Q: The target is a type II toxin-antitoxin system MqsA family antitoxin: MKCVICKNGETKPGRATVTLERQETTLVIKNVPAEVCANCGEEYVDEKAASRLLKTAEEVAQRGVQVDVRSYEAA

The starting nanobody is: EVQLVESGGGLVQPGGSLRLSCAASGSYISIYPNAWYRQAPGKGRELVAGISRSGRTHYADSVKGRFTISRDNAKNTLYLQMNSLRPEDTAVYYCAFIAVGAETGEPLDYWGQGTLVTVSS

Predicted complex (target, then binder):
Amino acid sequence: MKCVICKNGETKPGRATVTLERQETTLVIKNVPAEVCANCGEEYVDEKAASRLLKTAEEVAQRGVQVDVRSYEAA
Amino acid sequence: EVQLVESGGGLVQPGGSLRLSCAASGSYISIYPNAWYRQAPGKGRELVAGISRSGRTHYADSVKGRFTISRDNAKNTLYLQMNSLRPEDTAVYYCAFIAVGAETGEPLDYWGQGTLVTVSS
Repeated sequence: MKCVICKNGETKPGRATVTLERQETTLVIKNVPAEVCANCGEEYVDEKAASRLLKTAEEVAQRGVQVDVRSYEAA
Repeated sequence: EVQLVESGGGLVQPGGSLRLSCAASGSYISIYPNAWYRQAPGKGRELVAGISRSGRTHYADSVKGRFTISRDNAKNTLYLQMNSLRPEDTAVYYCAFIAVGAETGEPLDYWGQGTLVTVSS
């Protein structure tokens, strides 16, 4: 797609690292599927991946973990 | 579901300042690039300012040097500081989270309801 932020580039399939903070927990998820702008590098996480990240963040927060670093796992 | 609620709009004289806030719930602001758009009466929505997931900022030429986009990931809130306001800045201002469809790769944006900013003597 055309990049919404810079309006000068096209996005291509790629990967992103997403950091989520919930309560006292920090969750870092590497290799998240995203569209990445070839011009400015902006990262657009897809909605399916976003939903899985939200579920993961909820589960990690319930366990009381302060920091968790993991790689995204596709279904 | 993602919910975005803008606040901070109002009536201000030319040269004045306002700070807009966008409170998010149902998701994390850090998952998406964030943006402020505005829509003046009878016109389409235009991008005012954007902030990347990494914190890089982008501004429309018409607001550069006057507006500052920022966010607080811990408070899940996006901000727009507007200084040196002009009558042409009058518009409804919207915050947005910018996503893509998983199988389509097409834009899938989340929007708030907007907050009105009026700049008038």

How does it sit?

A: All structures and binding effects here are computed, not measured. Numbering is sequential along each chain. In CDR1, binder Tyr28 and Ile31 cover target Leu20 and Leu54. In CDR2, Arg53 pairs with target Glu43, while CDR3 lies along target Tyr44 to Lys48. This design is the baseline until a mutant improves on it.

Q: Binder Ile31 touches target Leu20 and Val45, Ile98 touches Val4, and Gly101 grazes Asp46. Would Ile31Trp/Ile98Val/Gly101Asp disrupt binding?

A: No, predicted binding looks undisturbed. Tryptophan reaches target Val18 and Leu53, valine keeps its contacts, and aspartate sits near the like-charged Asp46. Gains and costs may cancel.

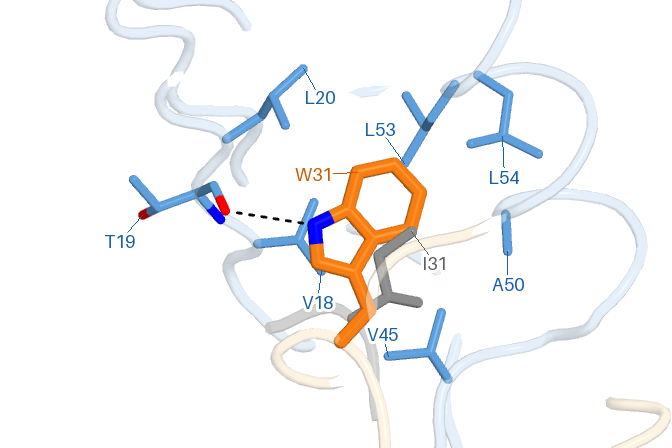
Ile31Trp near target Val18, Leu20 and Leu53, with the old side chain gray, the new orange and target residues blue. Only one of the repeated predictions is pictured each time, with dashes for its possible hydrogen bonds; some don't hold up in repeat predictions, and the text doesn't count them.

Q: Binder Tyr28 covers target Leu20 and Leu54, Ser52 grazes Glu42, and Arg53 pairs with Glu43. Does Tyr28Asp/Ser52Asp/Arg53Asn disrupt association?

A: Yes, predicted association is disrupted, and the binder cannot be placed reliably. Lost aromatic packing and added negative charge near target glutamates are plausible causes.

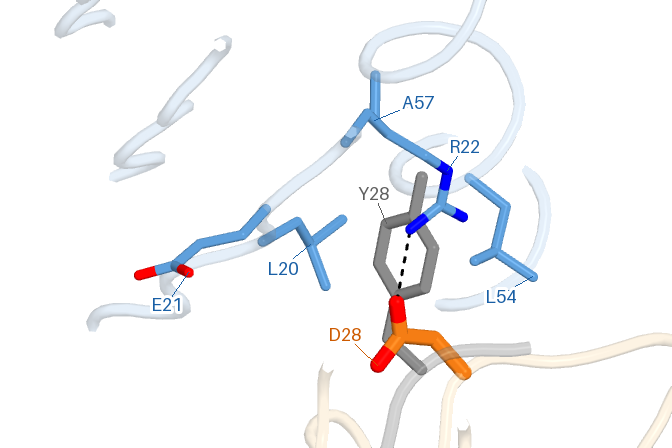
Tyr28Asp near target Leu20, Arg22 and Leu54.

Q: Binder Ile31 rests on target Leu20, Val100 on Tyr44, and Gly101 skims Asp46. Tell me if Ile31Pro/Val100Ile/Gly101Arg compromises binding.

A: Yes, modelled binding is compromised. Ile100 stays packed, but proline and arginine hardly engage, and binder Ser30 loses its hydrogen bond to target Thr19. A loosened CDR1 may be responsible.

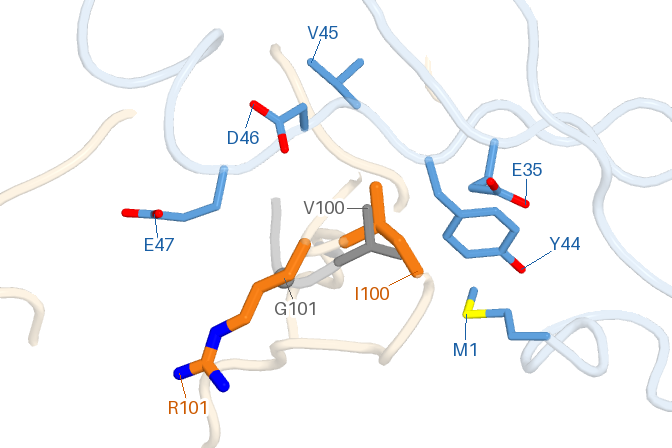
Val100Ile/Gly101Arg near target Tyr44 and Asp46.

Q: Binder Ser27 touches target Leu54, and Ser52 grazes Glu42. Label Ser27Ile/Ser52Arg as gain, loss or neutral.

A: Neutral, by prediction. Arg52 forms a salt bridge with target Glu42, perhaps offset because Ile27 makes little contact and binder Arg56 loses its hydrogen bond to target Cys40.

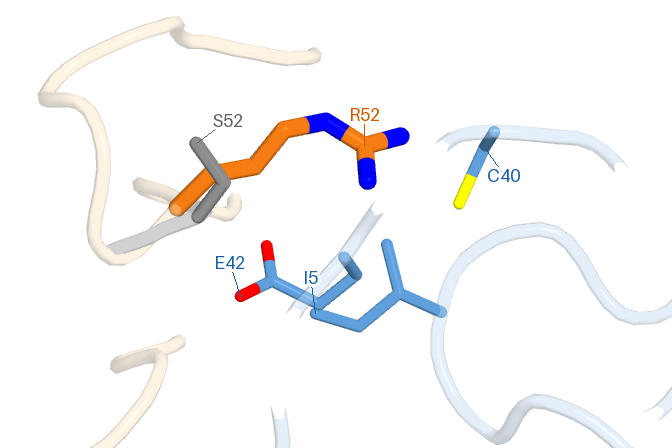
Ser52Arg near target Cys40 and Glu42.

Q: Binder Pro33 and Val100 both touch target Tyr44, and Ser52 skims Glu42. Following Pro33Ser/Ser52His/Val100Ser, how does binding compare with the baseline?

A: It is predicted to be better, making this the new baseline. Ser33 hydrogen-bonds to target Glu42 and the Glu43 backbone, His52 rests against Cys40 and Glu42, and Ser100 bonds to the Tyr44 backbone. Satisfying these polar groups probably helps, though no single replacement can be credited.

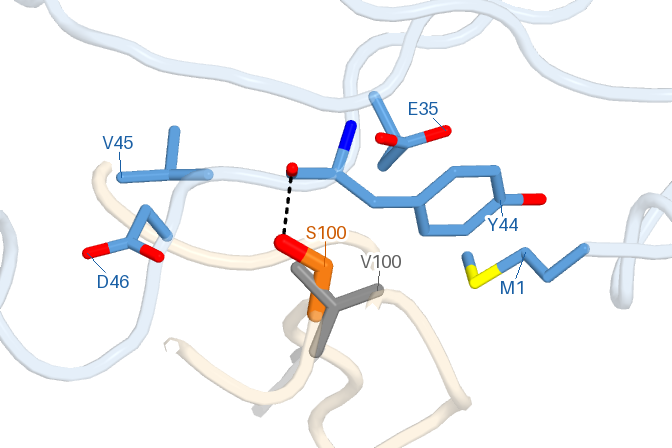
Val100Ser near target Glu35, Tyr44 and Val45.

Q: Binder Ser100 bonds to target Tyr44, Gly105 grazes Met1, and Leu108 touches Glu47. Judge Ser100Val/Gly105Thr/Leu108Asn: does binding drop?

A: No, computed binding holds steady. Valine gives up serine's hydrogen bond while Asn108 gains one to target Glu47, possibly an even trade. Thr105 stays peripheral.

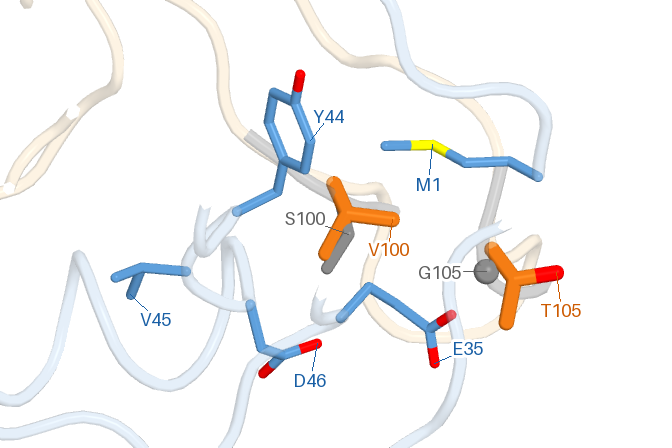
Ser100Val/Gly105Thr near target Met1, Glu35 and Tyr44.

Q: Binder Tyr32 grazes target Ala50, Ala99 skims Val45, and Ser100 bonds to Tyr44. Would Tyr32Phe/Ala99Ser/Ser100Val disrupt binding?

A: No, it looks undisturbed in the model. Phe32 settles against target Ala50, and Ser99 bonds to the Val45 and Glu47 backbone, perhaps making up for the hydroxyl lost at position 100.

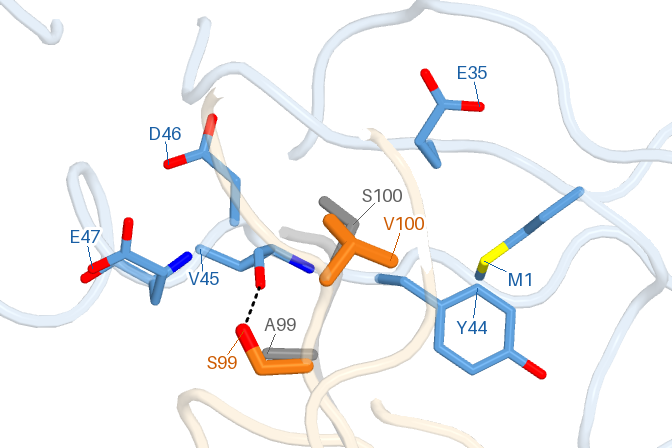
Ala99Ser/Ser100Val near target Tyr44, Val45 and Glu47.

Q: With binder Tyr32 kept, does Ala99Ser/Ser100Val alone, at those same contacts, disrupt association?

A: No, predicted association is unaffected. Ser99 makes the same bonds, and the comparison suggests that the hydroxyl of binder Tyr32 matters little.

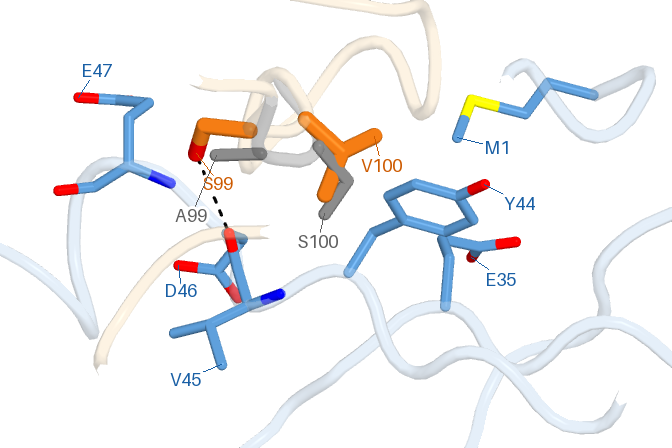
Ala99Ser/Ser100Val beside target Tyr44 through Glu47.

Q: Binder Arg56 now only grazes target Cys40, while Pro107 touches Met1 and Val4. Tell me if Arg56Glu/Pro107Phe compromises binding.

A: It doesn't; it is predicted to strengthen it, and this becomes the baseline. Phe107 adds target Lys2 and Tyr44 to its contacts, while Glu56 remains marginal. The broader ring may help, but its effect is not isolated.

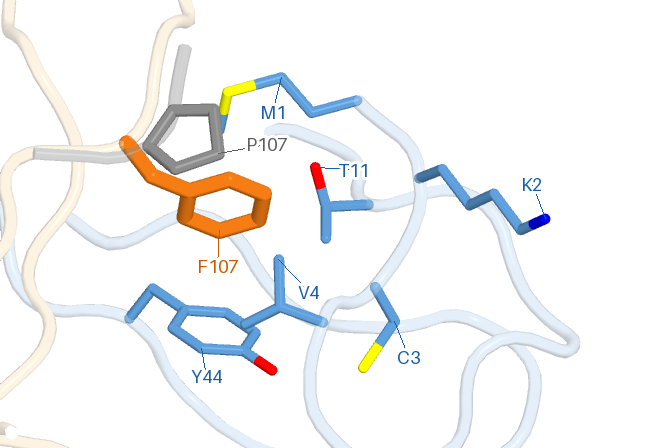
Pro107Phe near target Met1, Lys2, Val4 and Tyr44.

Q: Binder Ile31 touches target Leu20, Val45 and Ala50, and Tyr110 hydrogen-bonds to Glu47. Is Ile31Met/Tyr110Lys a gain, a loss or neutral?

A: A predicted loss. Methionine trades target Val45 for Leu53 and Leu54, and lysine finds no lasting partner despite its complementary charge. Losing tyrosine's contact may be the cost.

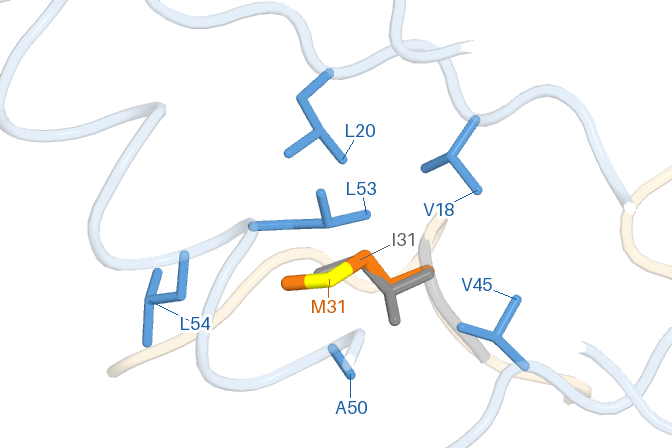
Ile31Met near target Leu20, Val45 and Leu53.

Q: Binder Ser30 bonds to target Thr19, Ser33 to Glu42, and His52 touches Cys40. Following Ser30Asn/Ser33Ala/His52Gly, how does the binder compare?

A: It is expected to bind comparably. Asn30 keeps the bond, Ala33 meets target Ile5 and Tyr44, and Gly52 hardly engages. The contacts don't explain why losing the grip on Glu42 costs so little.

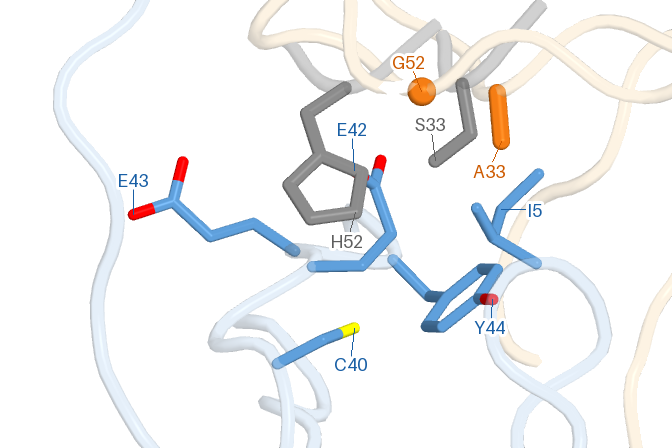
Ser33Ala/His52Gly near target Ile5, Glu42 and Tyr44.

Q: Binder His52 touches target Cys40 and Glu42, while Ser100 and Phe107 both meet Tyr44. Judge His52Ser/Ser100Val/Phe107Pro: does binding drop?

A: Yes, predicted binding drops. Ser52 only skims target Glu42, valine lacks serine's hydrogen bond, and proline reaches just Met1 and Val4. These losses may add up.

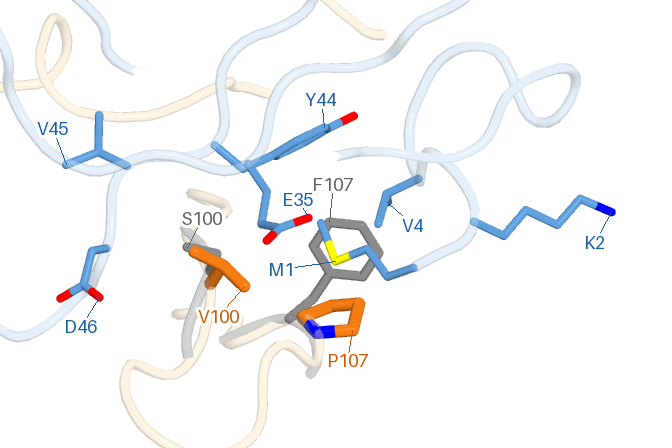
Ser100Val/Phe107Pro near target Met1, Lys2 and Tyr44.

Q: Binder Arg53 bonds to target Thr17, Glu42 and Glu43, and Leu108 touches Glu47. Would Arg53Phe/Leu108Arg disrupt binding?

A: Yes, severely, by prediction. Phe53 merely leans on target Val18 and Val45. Arg108 gains a salt bridge to Glu47, which apparently cannot replace the lost polar network.

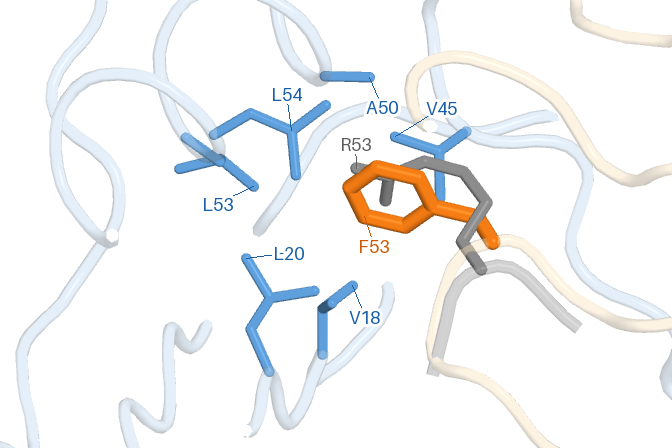
Arg53Phe near target Val18 and Val45, with the old binder laid onto the new pose.

Q: Binder Ile51 grazes target Glu42, and Ile98 touches Val4 and Tyr44. Does Ile51Leu/Ile98Val disrupt association?

A: No, modelled association is unaffected. Leu51 stays marginal, and the shorter Val98 keeps target Tyr44, suggesting its Val4 contact is dispensable.

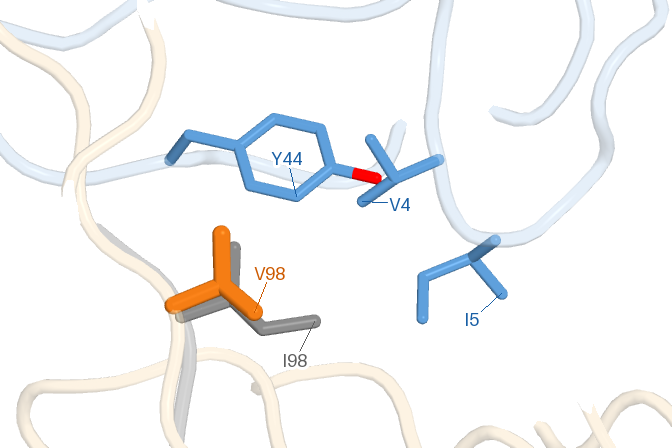
Ile98Val near target Val4 and Tyr44.

Q: Binder Ser100 and Phe107 meet target Tyr44, while Asp109 has no stable partner. Tell me if Ser100Val/Phe107Pro/Asp109Tyr compromises binding.

A: It doesn't; predicted binding strengthens, giving a new baseline. Val100 and Pro107 resume their earlier packing, and Tyr109 just brushes target Val4. The same two reversions fare worse alongside His52Ser, so gaining Tyr109, keeping His52, or both probably matter. The contacts don't show how Tyr109 would help.

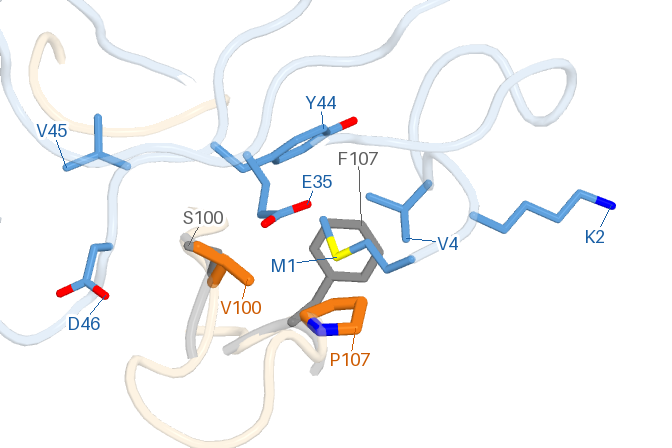
Ser100Val/Phe107Pro near target Met1, Val4 and Tyr44.

Q: Binder Tyr32 touches target Ala50, Pro107 touches Met1 and Val4, and Leu108 touches Glu47. Label Tyr32His/Pro107Lys/Leu108Val as gain, loss or neutral.

A: A large predicted loss. Lys107 and Val108 keep those partners, but His32 hardly reaches Ala50, and binder Tyr28 loses target Arg22 and Ala57. Weaker CDR1 packing and a charge against nonpolar residues may both contribute.

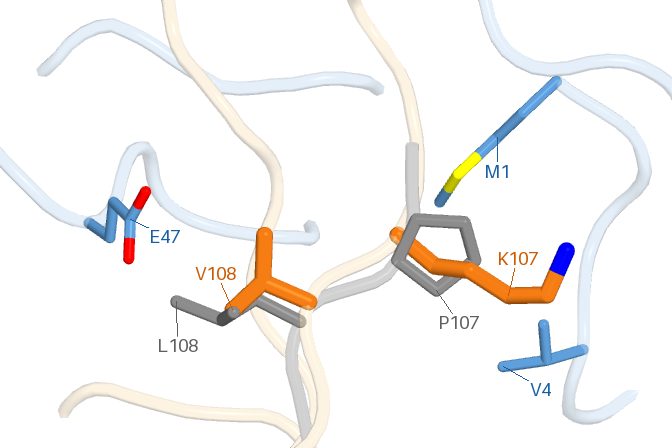
Pro107Lys/Leu108Val near target Met1, Val4 and Glu47.

Q: Binder Tyr28 covers target Leu20 and Leu54, Arg53 pairs with Glu43, and Glu106 grazes Met1. Following Tyr28Gly/Arg53Asn/Glu106Ala, how does the binder compare?

A: It is predicted to bind far worse than the baseline. All three new residues make only glancing contact. Glycine has no ring to bury and asparagine lacks arginine's reach and charge, so two anchors are probably gone.

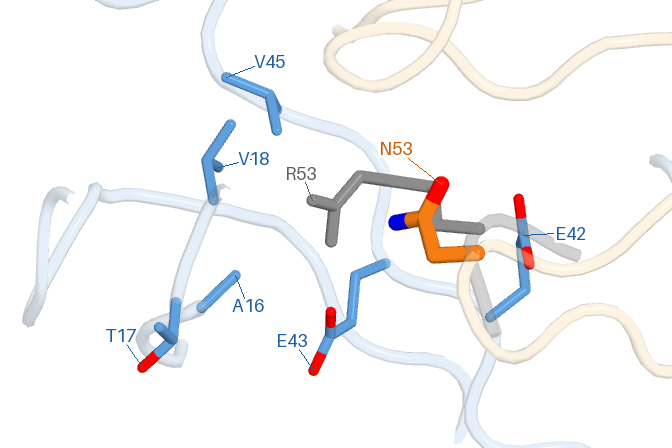
Arg53Asn near target Thr17, Glu42 and Glu43.

Q: Binder Glu56 skims target Cys40, and Gly105 skims Met1. Judge Glu56Arg/Gly105Thr: does binding drop?

A: No, computed binding holds steady. Both stay at the fringe, which may be why position 56 accepts either charge.

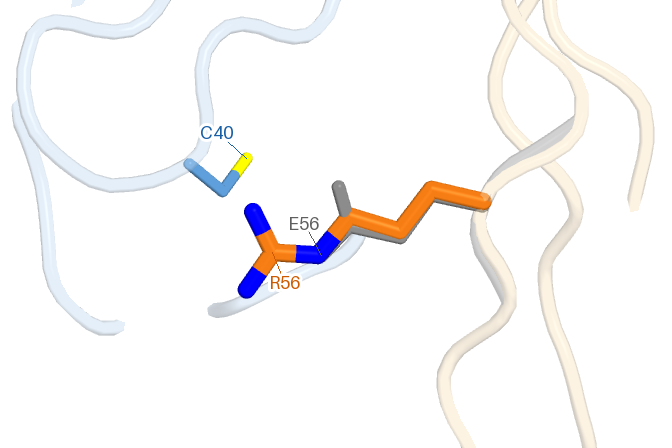
Glu56Arg near target Cys40.

Q: Which design is best overall?

A: The current baseline, predicted to bind far better than the start, with a confidently modelled interface. It carries Pro33Ser/Ser52His/Arg56Glu/Asp109Tyr: EVQLVESGGGLVQPGGSLRLSCAASGSYISIYSNAWYRQAPGKGRELVAGIHRSGETHYADSVKGRFTISRDNAKNTLYLQMNSLRPEDTAVYYCAFIAVGAETGEPLYYWGQGTLVTVSS

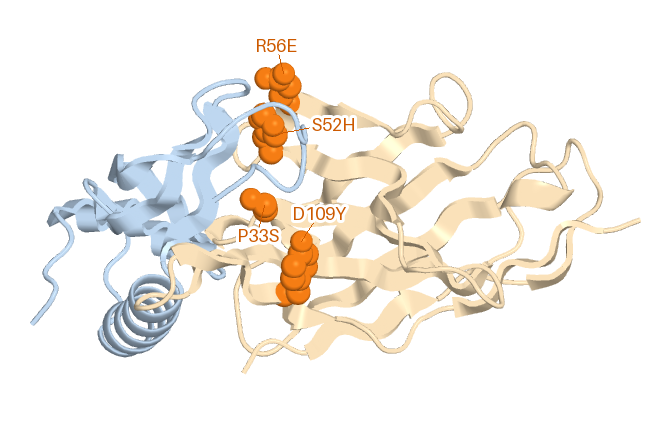
The final complex, with the target pale blue, the binder pale orange and side chains that differ from the start as orange spheres.

Q: What does this target want from a binder?

A: The predictions favor nonpolar cover for target Leu20, Ala50 and Leu54, supplied by aromatics at binder positions 28 and 32 and isoleucine at 31. Around target Glu42 and Glu43, they favor the long, positive Arg53, supported by Ser33 and His52, although alanine and glycine together are tolerated at those two sites. In CDR3, valine or serine at 100 keeps backbone bonds to target Val45 and Glu47, and proline or phenylalanine at 107 covers Met1 and Val4. Binder Tyr109 accompanies a gain, for unclear reasons.

They disfavor mutants that remove binder Tyr28 or Arg53, put proline or methionine at 31, or put lysine at 107 or 110, though each of these comes with other replacements. An added salt bridge does not guarantee better predicted binding.